Researcher: The target is the Arm DNA-binding domain-containing protein from Robertkochia sediminum.

Target sequence: MSTSKNLYINFWIAKAKSRNGQCPIYARITIAGKRAEVSTQLAVEPSKWTSKSGRVNGRSEKARVLNKLLWQIEARIYECHEALRYEGKFITASSLKSRYLGKDDHTHTLRSIFKYHETKMKGVLAHGTL

The starting design is a 71-residue minibinder: MSPFDDLSPEERREFVRMLAHMLNAMDAGVEIPPERQAQMGELLRILAAEGEASDAVRELVARWERRRRAQ

The predicted pose of the binder on its target:
Amino acid sequence: MSTSKNLYINFWIAKAKSRNGQCPIYARITIAGKRAEVSTQLAVEPSKWTSKSGRVNGRSEKARVLNKLLWQIEARIYECHEALRYEGKFITASSLKSRYLGKDDHTHTLRSIFKYHETKMKGVLAHGTL
Amino acid sequence: MSPFDDLSPEERREFVRMLAHMLNAMDAGVEIPPERQAQMGELLRILAAEGEASDAVRELVARWERRRRAQ
């Protein structure tokens, strides 16, 4: 029951992996001092990243979409943690990462979230044959 | 202008669900950092401004307030 008290989730950018002026965003899962990191498959200009908040600054449409996706990813990790807790499974940073990524539905859910938002952005910005 | 002002009804429902999962984690003893808690509170205030019609938002606000008083 008490192992959930030690879960921390924060987002950071990998400046060393910059491409075309954008840095990949990672989620860091920390449980009991052990870390696991998950790619969000999102990227941001480092000047628009706020490390303390783990969010994109500014009010542009791109910033709003990125921050919404980061909220969704974070909440999904908490949902996975809740599921593992109810199943009575031992929870580590590694097992939580595996649940988030390694299940078929979890992997397709990440792709489905990205595809869903890609489609929604196209519908907002440009109309096509969808 | 708030970064959340343009939320569709579907997006607002999704944020309510997300906040519920985060509050469930807090009820289970997860310590969410103060900066994130401040952001959760701000999102709740924005959702509550839509207000009277959403029982889900009212329940979420009540859970949030109970949690804050317990600290």

How does it sit?

Modeller: All structures and binding outcomes here are computed rather than measured. The binder's first helix lies along the target helix running through K68, W71, E79 and E82. Binder F15, M18 and M22 gather around target W71, joined by R36, Q39 and M40 from the second helix. Binder E11 forms a salt bridge with target K68, binder R17 pairs with target E79, and binder H21 and N24 hydrogen-bond to target E82.

Researcher: Taking that as the reference, characterise the effect of D5E with R58A on binding.

Modeller: Favourable: predicted binding improves. In the binder's opening loop, D5 has no lasting contact with the target, while the longer E5 forms a salt bridge with target R59. Position 58, in the third helix, makes no stable contact as either residue. The added reach is a plausible cause, but the mutations come together, so neither can take the credit. Both enter the reference.

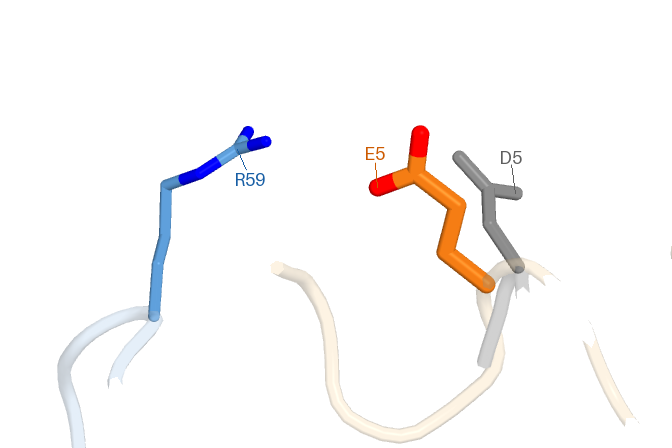
D5E beside target R59, with the old side chain gray, the new one orange and target residues blue. Here and below, any dashes link polar atoms that lie close in one sampled model; the description keeps to bonds found in a majority of the models.

Researcher: Categorise Q39E: affinity-enhancing, affinity-reducing or affinity-neutral.

Modeller: Affinity-enhancing, as predicted. In the binder's second helix, Q39 rests against target W71. Glutamate, nearly the same shape, keeps that contact and adds a salt bridge to target R55. Other contacts shift, and binder R36 loses its pairing with target E74, but placing a negative charge beside R55 probably outweighs that. Q39E is carried forward.

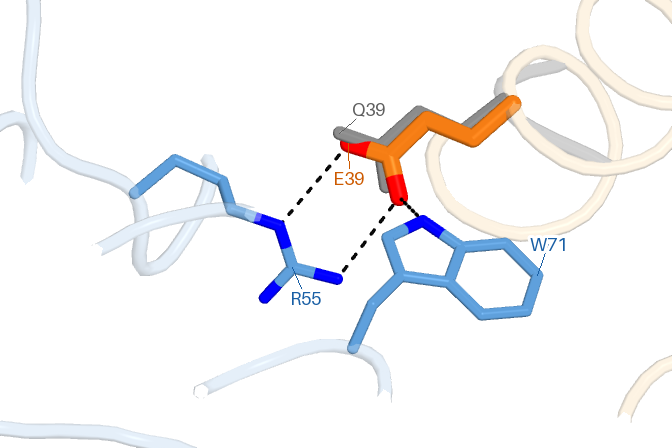
Q39E with target R55 and W71, the old binder overlaid on the new pose.

Researcher: What is your verdict on H21F: a help, a hindrance or neither?

Modeller: A major hindrance in the model. Binder H21, in the first helix, lies against target E79 and hydrogen-bonds to target E82. Phenylalanine still touches E79, but its ring has no polar atom to offer E82. Binder E31 also lets go of target N6. I infer that this acidic patch suits a small polar ring better. H21 stays.

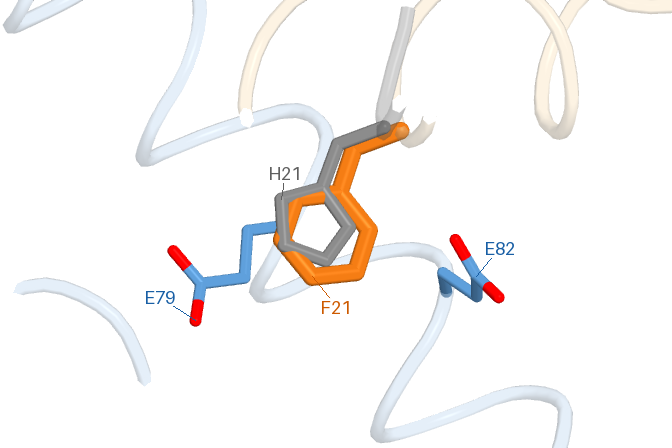
H21F with target E79 and E82.

Researcher: Where does the E14R mutant stand relative to the reference?

Modeller: About level in predicted binding. Binder E14, in the first helix, only grazes target Q72. Arginine hydrogen-bonds to it, but nearby binder R17 loses its salt bridge with target E79. The gain and loss may cancel, and the reference is unchanged.

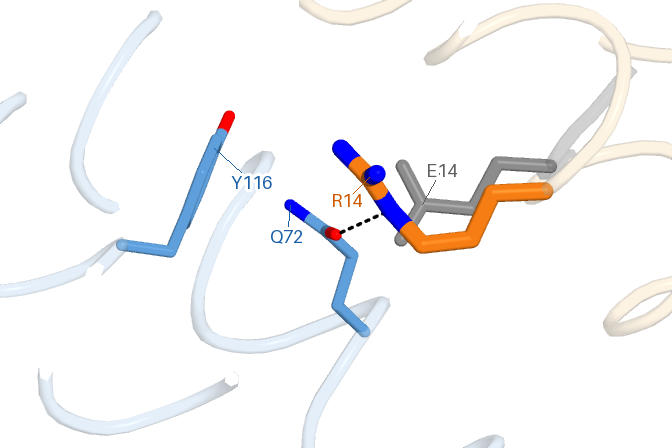
E14R with target Q72 and Y116.

Researcher: Assess whether M22A with L43R damages binding.

Modeller: It does; predicted binding suffers badly. Binder M22, in the first helix, nestles against target W71, A75 and Y78, and binder L43, in the second, also meets W71. The mutant cannot be placed reliably, so its contacts are unknown. Shrinking one hydrophobic side chain and charging another could both undermine the packing around W71, though their effects can't be separated. Neither is kept.

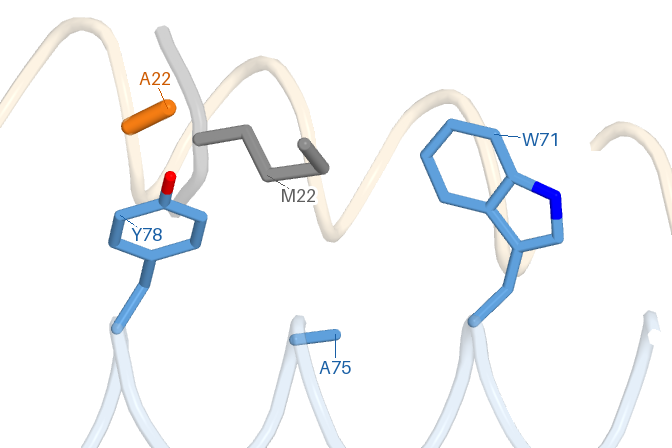
M22A with target W71, A75 and Y78.

Researcher: Up, down or flat: how does R36G affect binding?

Modeller: Sharply down, by prediction. From the second helix, binder R36 hydrogen-bonds to the backbone of target S53 and lies against target E74 and R55, despite sharing R55's charge. With glycine, no dependable binding arrangement emerges. Glycine removes the whole side chain and tends to loosen helices, and either could matter. R36 remains.

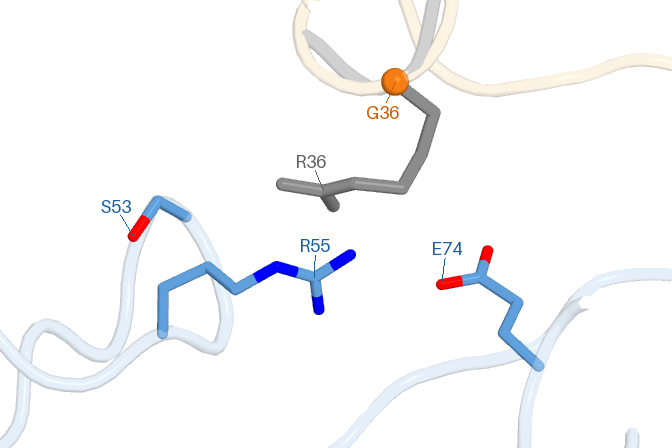
R36G with target S53, R55 and E74, the mutant overlaid on the earlier design's pose.

Researcher: Characterise the effect of M18R.

Modeller: Favourable: modelled binding improves. Binder M18, midway along the first helix, touches target Q72 and A75. Arginine lies along target W71, A75 and R76, hydrogen-bonds to Q72 and forms salt bridges with target E79 and D105. Its hydrocarbon stem can pack as methionine does while its charged tip reaches the acids, which seems to outweigh the nearby positive charge of R76. Binder S8 also gains contact with target Y116, and binder E10 hydrogen-bonds to target H108 and S112. This mutant becomes the reference.

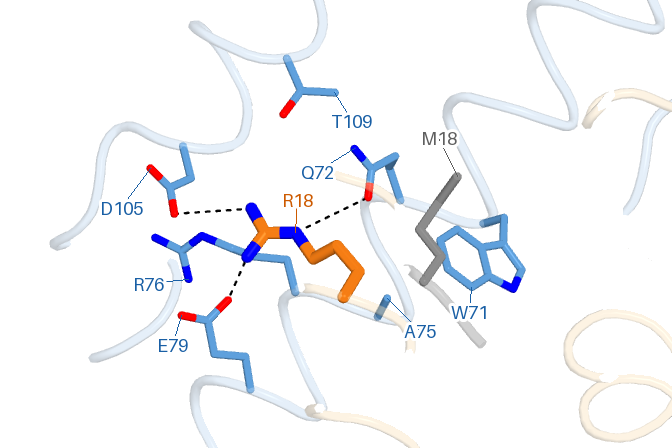
M18R among target W71, Q72, A75, R76, E79, D105 and T109.

Researcher: How would you categorise F15K with E39F?

Modeller: Strongly affinity-reducing, in the prediction. Binder F15, in the first helix, sits against target K68, W71 and Q72, while binder E39 pairs with target R55 and touches W71. The mutant's position on the target is too uncertain to read. Lysine could be repelled by K68, and phenylalanine cannot make the R55 salt bridge, but either or both may be responsible. The pair is dropped.

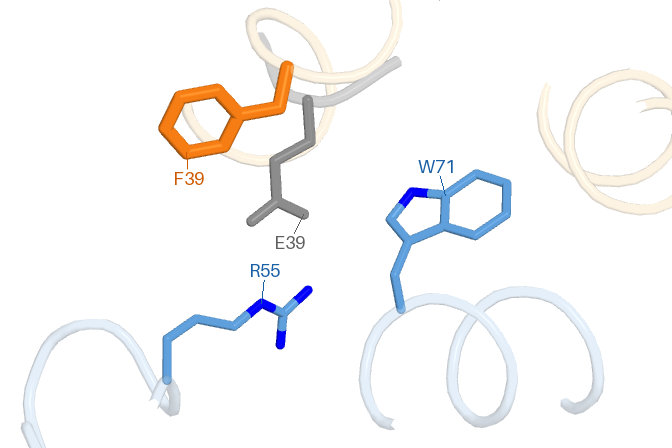
E39F with target R55 and W71, the mutant overlaid on the earlier design's pose.

Researcher: Is P33F a help, a hindrance or neither?

Modeller: A large predicted hindrance. Binder P33, in the loop between the first two helices, just brushes target Y78. Phenylalanine meets target Y8 instead, while far along the interface binder E10 loses its hydrogen bonds to target H108 and S112, and binder E11 leaves target I113. Proline's rigidity may hold the loop in a shape that seats both helices. It stays.

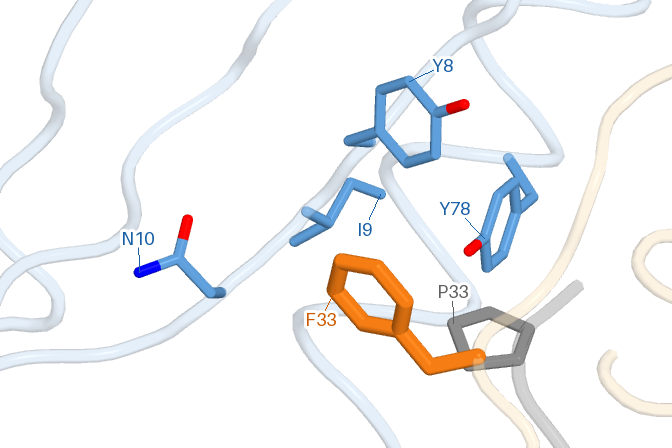
P33F with target Y8, I9, N10 and Y78.

Researcher: Where does A28Q stand against the reference?

Modeller: Behind it in computed binding. Binder A28, at the end of the first helix, touches target R85, and glutamine does the same without adding a hydrogen bond. The contacts don't explain the decline. Alanine is retained.

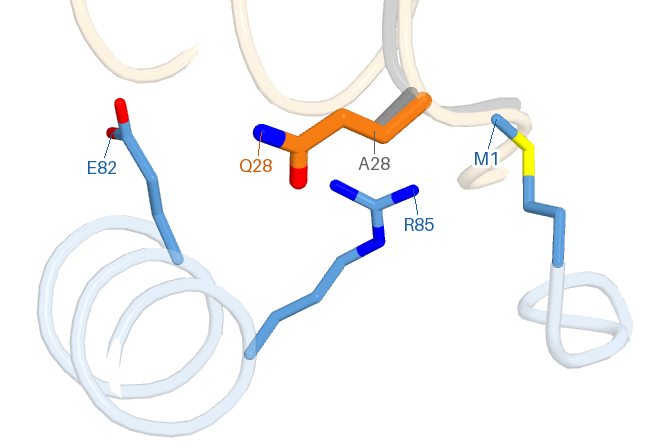
A28Q with target M1, E82 and R85.

Researcher: Does F4Y damage binding?

Modeller: It does; binding is expected to suffer greatly. Binder F4, in the opening loop, leans on target W71. Tyrosine keeps that contact and also meets target K68, but neighbouring binder P3 comes away from target N67 and K68, and binder E10 loses its bond to target H108. The extra hydroxyl may be hard to accommodate without shifting the loop. F4 stays.

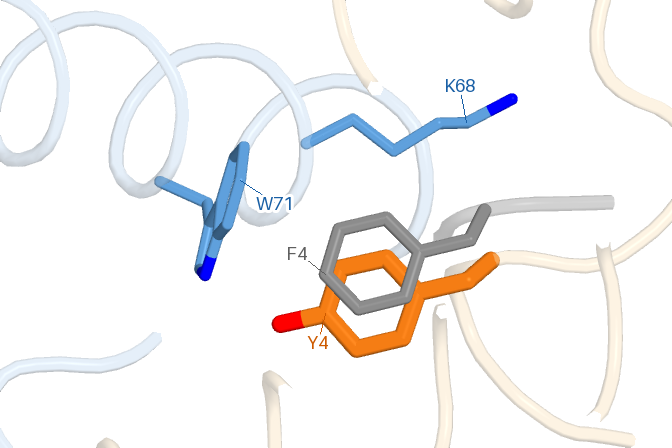
F4Y with target K68 and W71.

Researcher: Up, down or flat for E11S with F15L?

Modeller: Far down in the model. Both are in the binder's first helix. E11 pairs with target K68 and touches target I113, whereas the short, uncharged serine holds on to nothing. Leucine at 15 keeps target W71 but loses K68 and Q72. Binder E10's hydrogen bonds go too. Releasing K68 at both positions is a possible cause, though neither mutation is isolated. The reference stands.

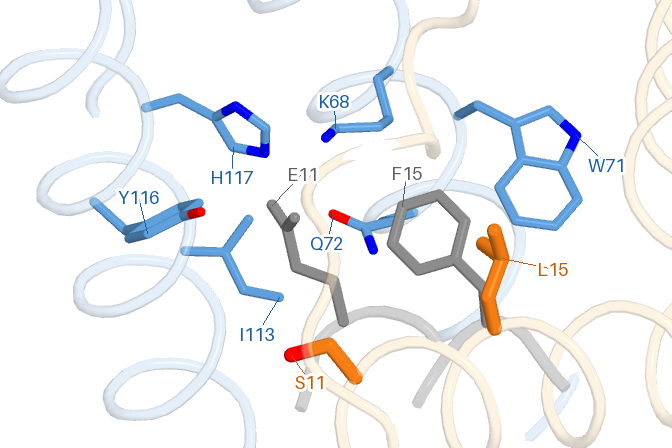
E11S and F15L with target K68, W71, Q72, I113, Y116 and H117.

Researcher: Characterise the effect of M1L.

Modeller: Neutral: predicted binding is essentially unaltered. The binder's first residue rests on target R64 as methionine, and only skims target R59 and R64 as leucine. Binder E10's bond to target H108 also disappears, so neither that bond nor the terminal packing seems decisive. M1L is not adopted.

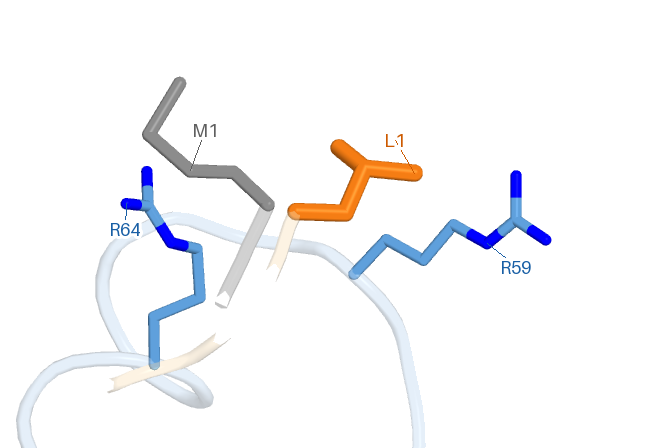
M1L with target R59 and R64.

Researcher: Categorise H21F now that the reference carries R18.

Modeller: Strongly affinity-reducing again, by prediction. Phenylalanine lies against target E79 and E82, as histidine does, but gives up the hydrogen bond to E82. Binder M1 and S2 gain backbone bonds to target R64 while binder E5 loses its own, and binder S8 and E10 lose contacts. The same result in both backgrounds suggests that packing cannot replace histidine's polar interaction. H21 is kept.

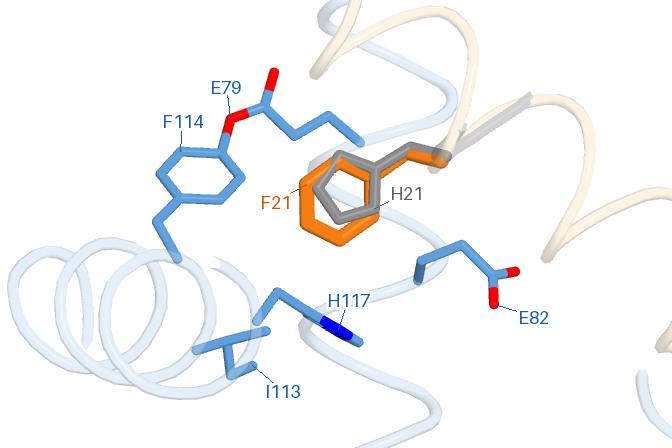
H21F with target E79, E82, I113, F114 and H117, the old binder overlaid on the new pose.

Researcher: And your verdict on F15Q?

Modeller: Neither help nor hindrance, as modelled. Glutamine trades the binder ring's packing against target K68, W71 and Q72 for a hydrogen bond to W71. Binder R36 regains its salt bridge with target E74 and binder M40 meets W71, while binder L7, S8 and E10 lose contacts. These exchanges appear to balance, so an aromatic ring is not essential here. The reference keeps F15.

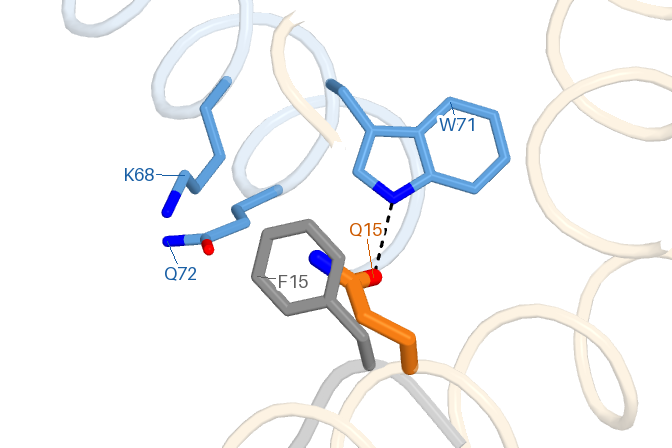
F15Q with target K68, W71 and Q72.

Researcher: Where does F15I stand relative to the reference?

Modeller: Far behind in predicted binding. Isoleucine touches target W71 but not K68 or Q72, and binder P3 also slips from K68, although binder E11 packs against it. Unlike glutamine, isoleucine offers no hydrogen bond in return for the lost ring, and its branching near the backbone may fit poorly. Being hydrophobic is apparently not enough, and F15 stays.

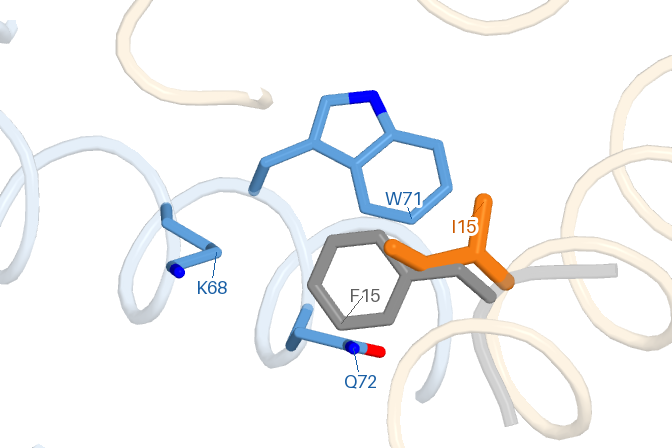
F15I with target K68, W71 and Q72.

Researcher: Assess whether M22R damages binding.

Modeller: It does; computed binding suffers. Arginine keeps methionine's contacts with target W71, A75 and Y78, and adds a hydrogen bond to W71's backbone and a salt bridge with target E74. However, binder V30 leaves target Y78, binder R36 leaves E74, and binder E39 ends up near E74's matching charge. Putting a charge into this largely hydrophobic site may cost more than the new bonds return. M22 is retained.

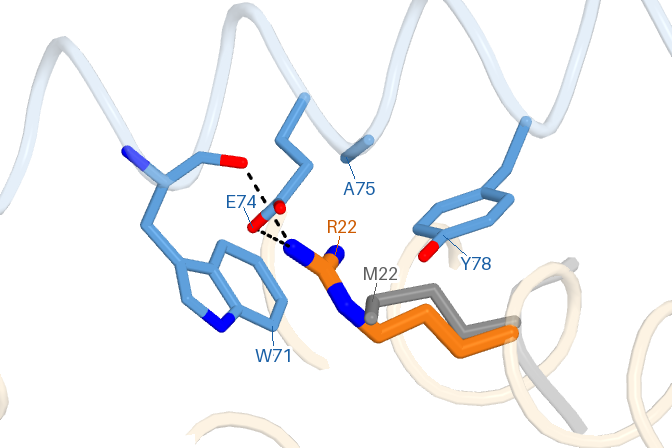
M22R with target W71, E74, A75 and Y78.

Researcher: Up, down or flat for H21Y?

Modeller: Steeply down, by prediction. Binder H21 fits against target E79 and E82 and bonds to E82, whereas the tyrosine mutant yields no trustworthy placement. Tyrosine can donate a hydrogen bond, but from the tip of a larger ring, so histidine's size and geometry probably matter along with its polarity. The reference is unchanged.

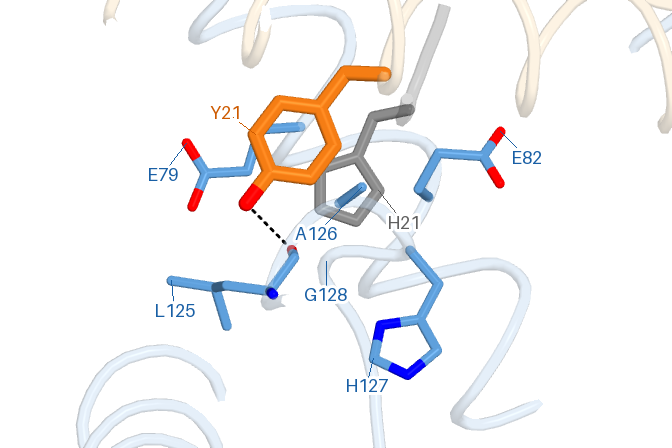
H21Y with target E79, E82, L125, A126, H127 and G128.

Researcher: Characterise the effect of L19I.

Modeller: Unfavourable: predicted binding suffers. Both residues touch target W71 from the binder's first helix, so the local contact doesn't explain it. Binder E5 loses its backbone bond to target R64, and binder E10 its bonds to target H108 and S112. Isoleucine's branching suits helices less well and may nudge this one. L19 stays.

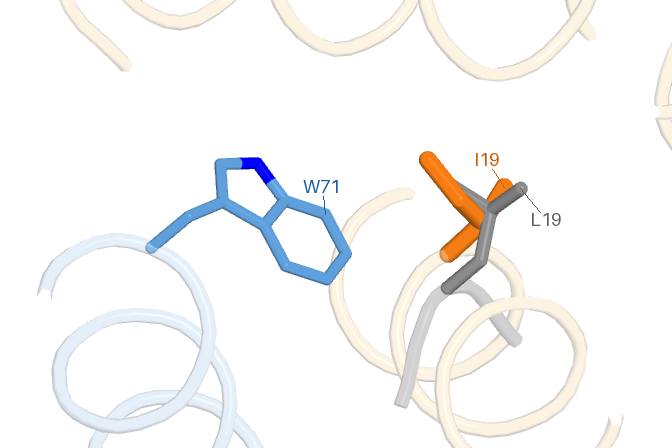
L19I with target W71.

Researcher: Which design comes out best overall?

Modeller: The one carrying D5E, M18R, Q39E and R58A. Its predicted binding is far better than the starting design's, and its interface is modelled with confidence.

Final sequence: MSPFEDLSPEERREFVRRLAHMLNAMDAGVEIPPERQAEMGELLRILAAEGEASDAVAELVARWERRRRAQ

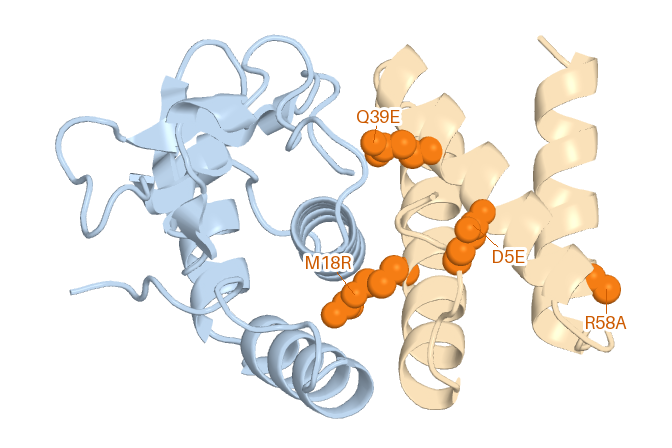
The whole final complex, with the target pale blue, the binder pale orange and side chains that differ from the start as orange spheres.

Researcher: What does this target want from a binder?

Modeller: The predictions favour close packing around target W71, supplied by binder F4, F15, L19, M22 and L43, with M22 extending to target A75 and Y78. Position 15 also tolerates a glutamine that hydrogen-bonds to W71.

Around that centre they favour long side chains with matching partners: binder R18 reaching target E79 and D105, binder E39 facing target R55, and binder R36 reaching the backbone of target S53. Binder E11 pairs with target K68, though its contribution is never isolated. Position 21 calls for histidine bonded to target E82, while positions 1 and 14 look more forgiving.

They disfavour phenylalanine or tyrosine at binder position 21, isoleucine at 15 or 19, arginine at 22, glycine at 36, and added bulk at 4, 28 or 33. A new contact is not enough by itself, since several mutants gain one while losing others and come out level or behind in predicted binding.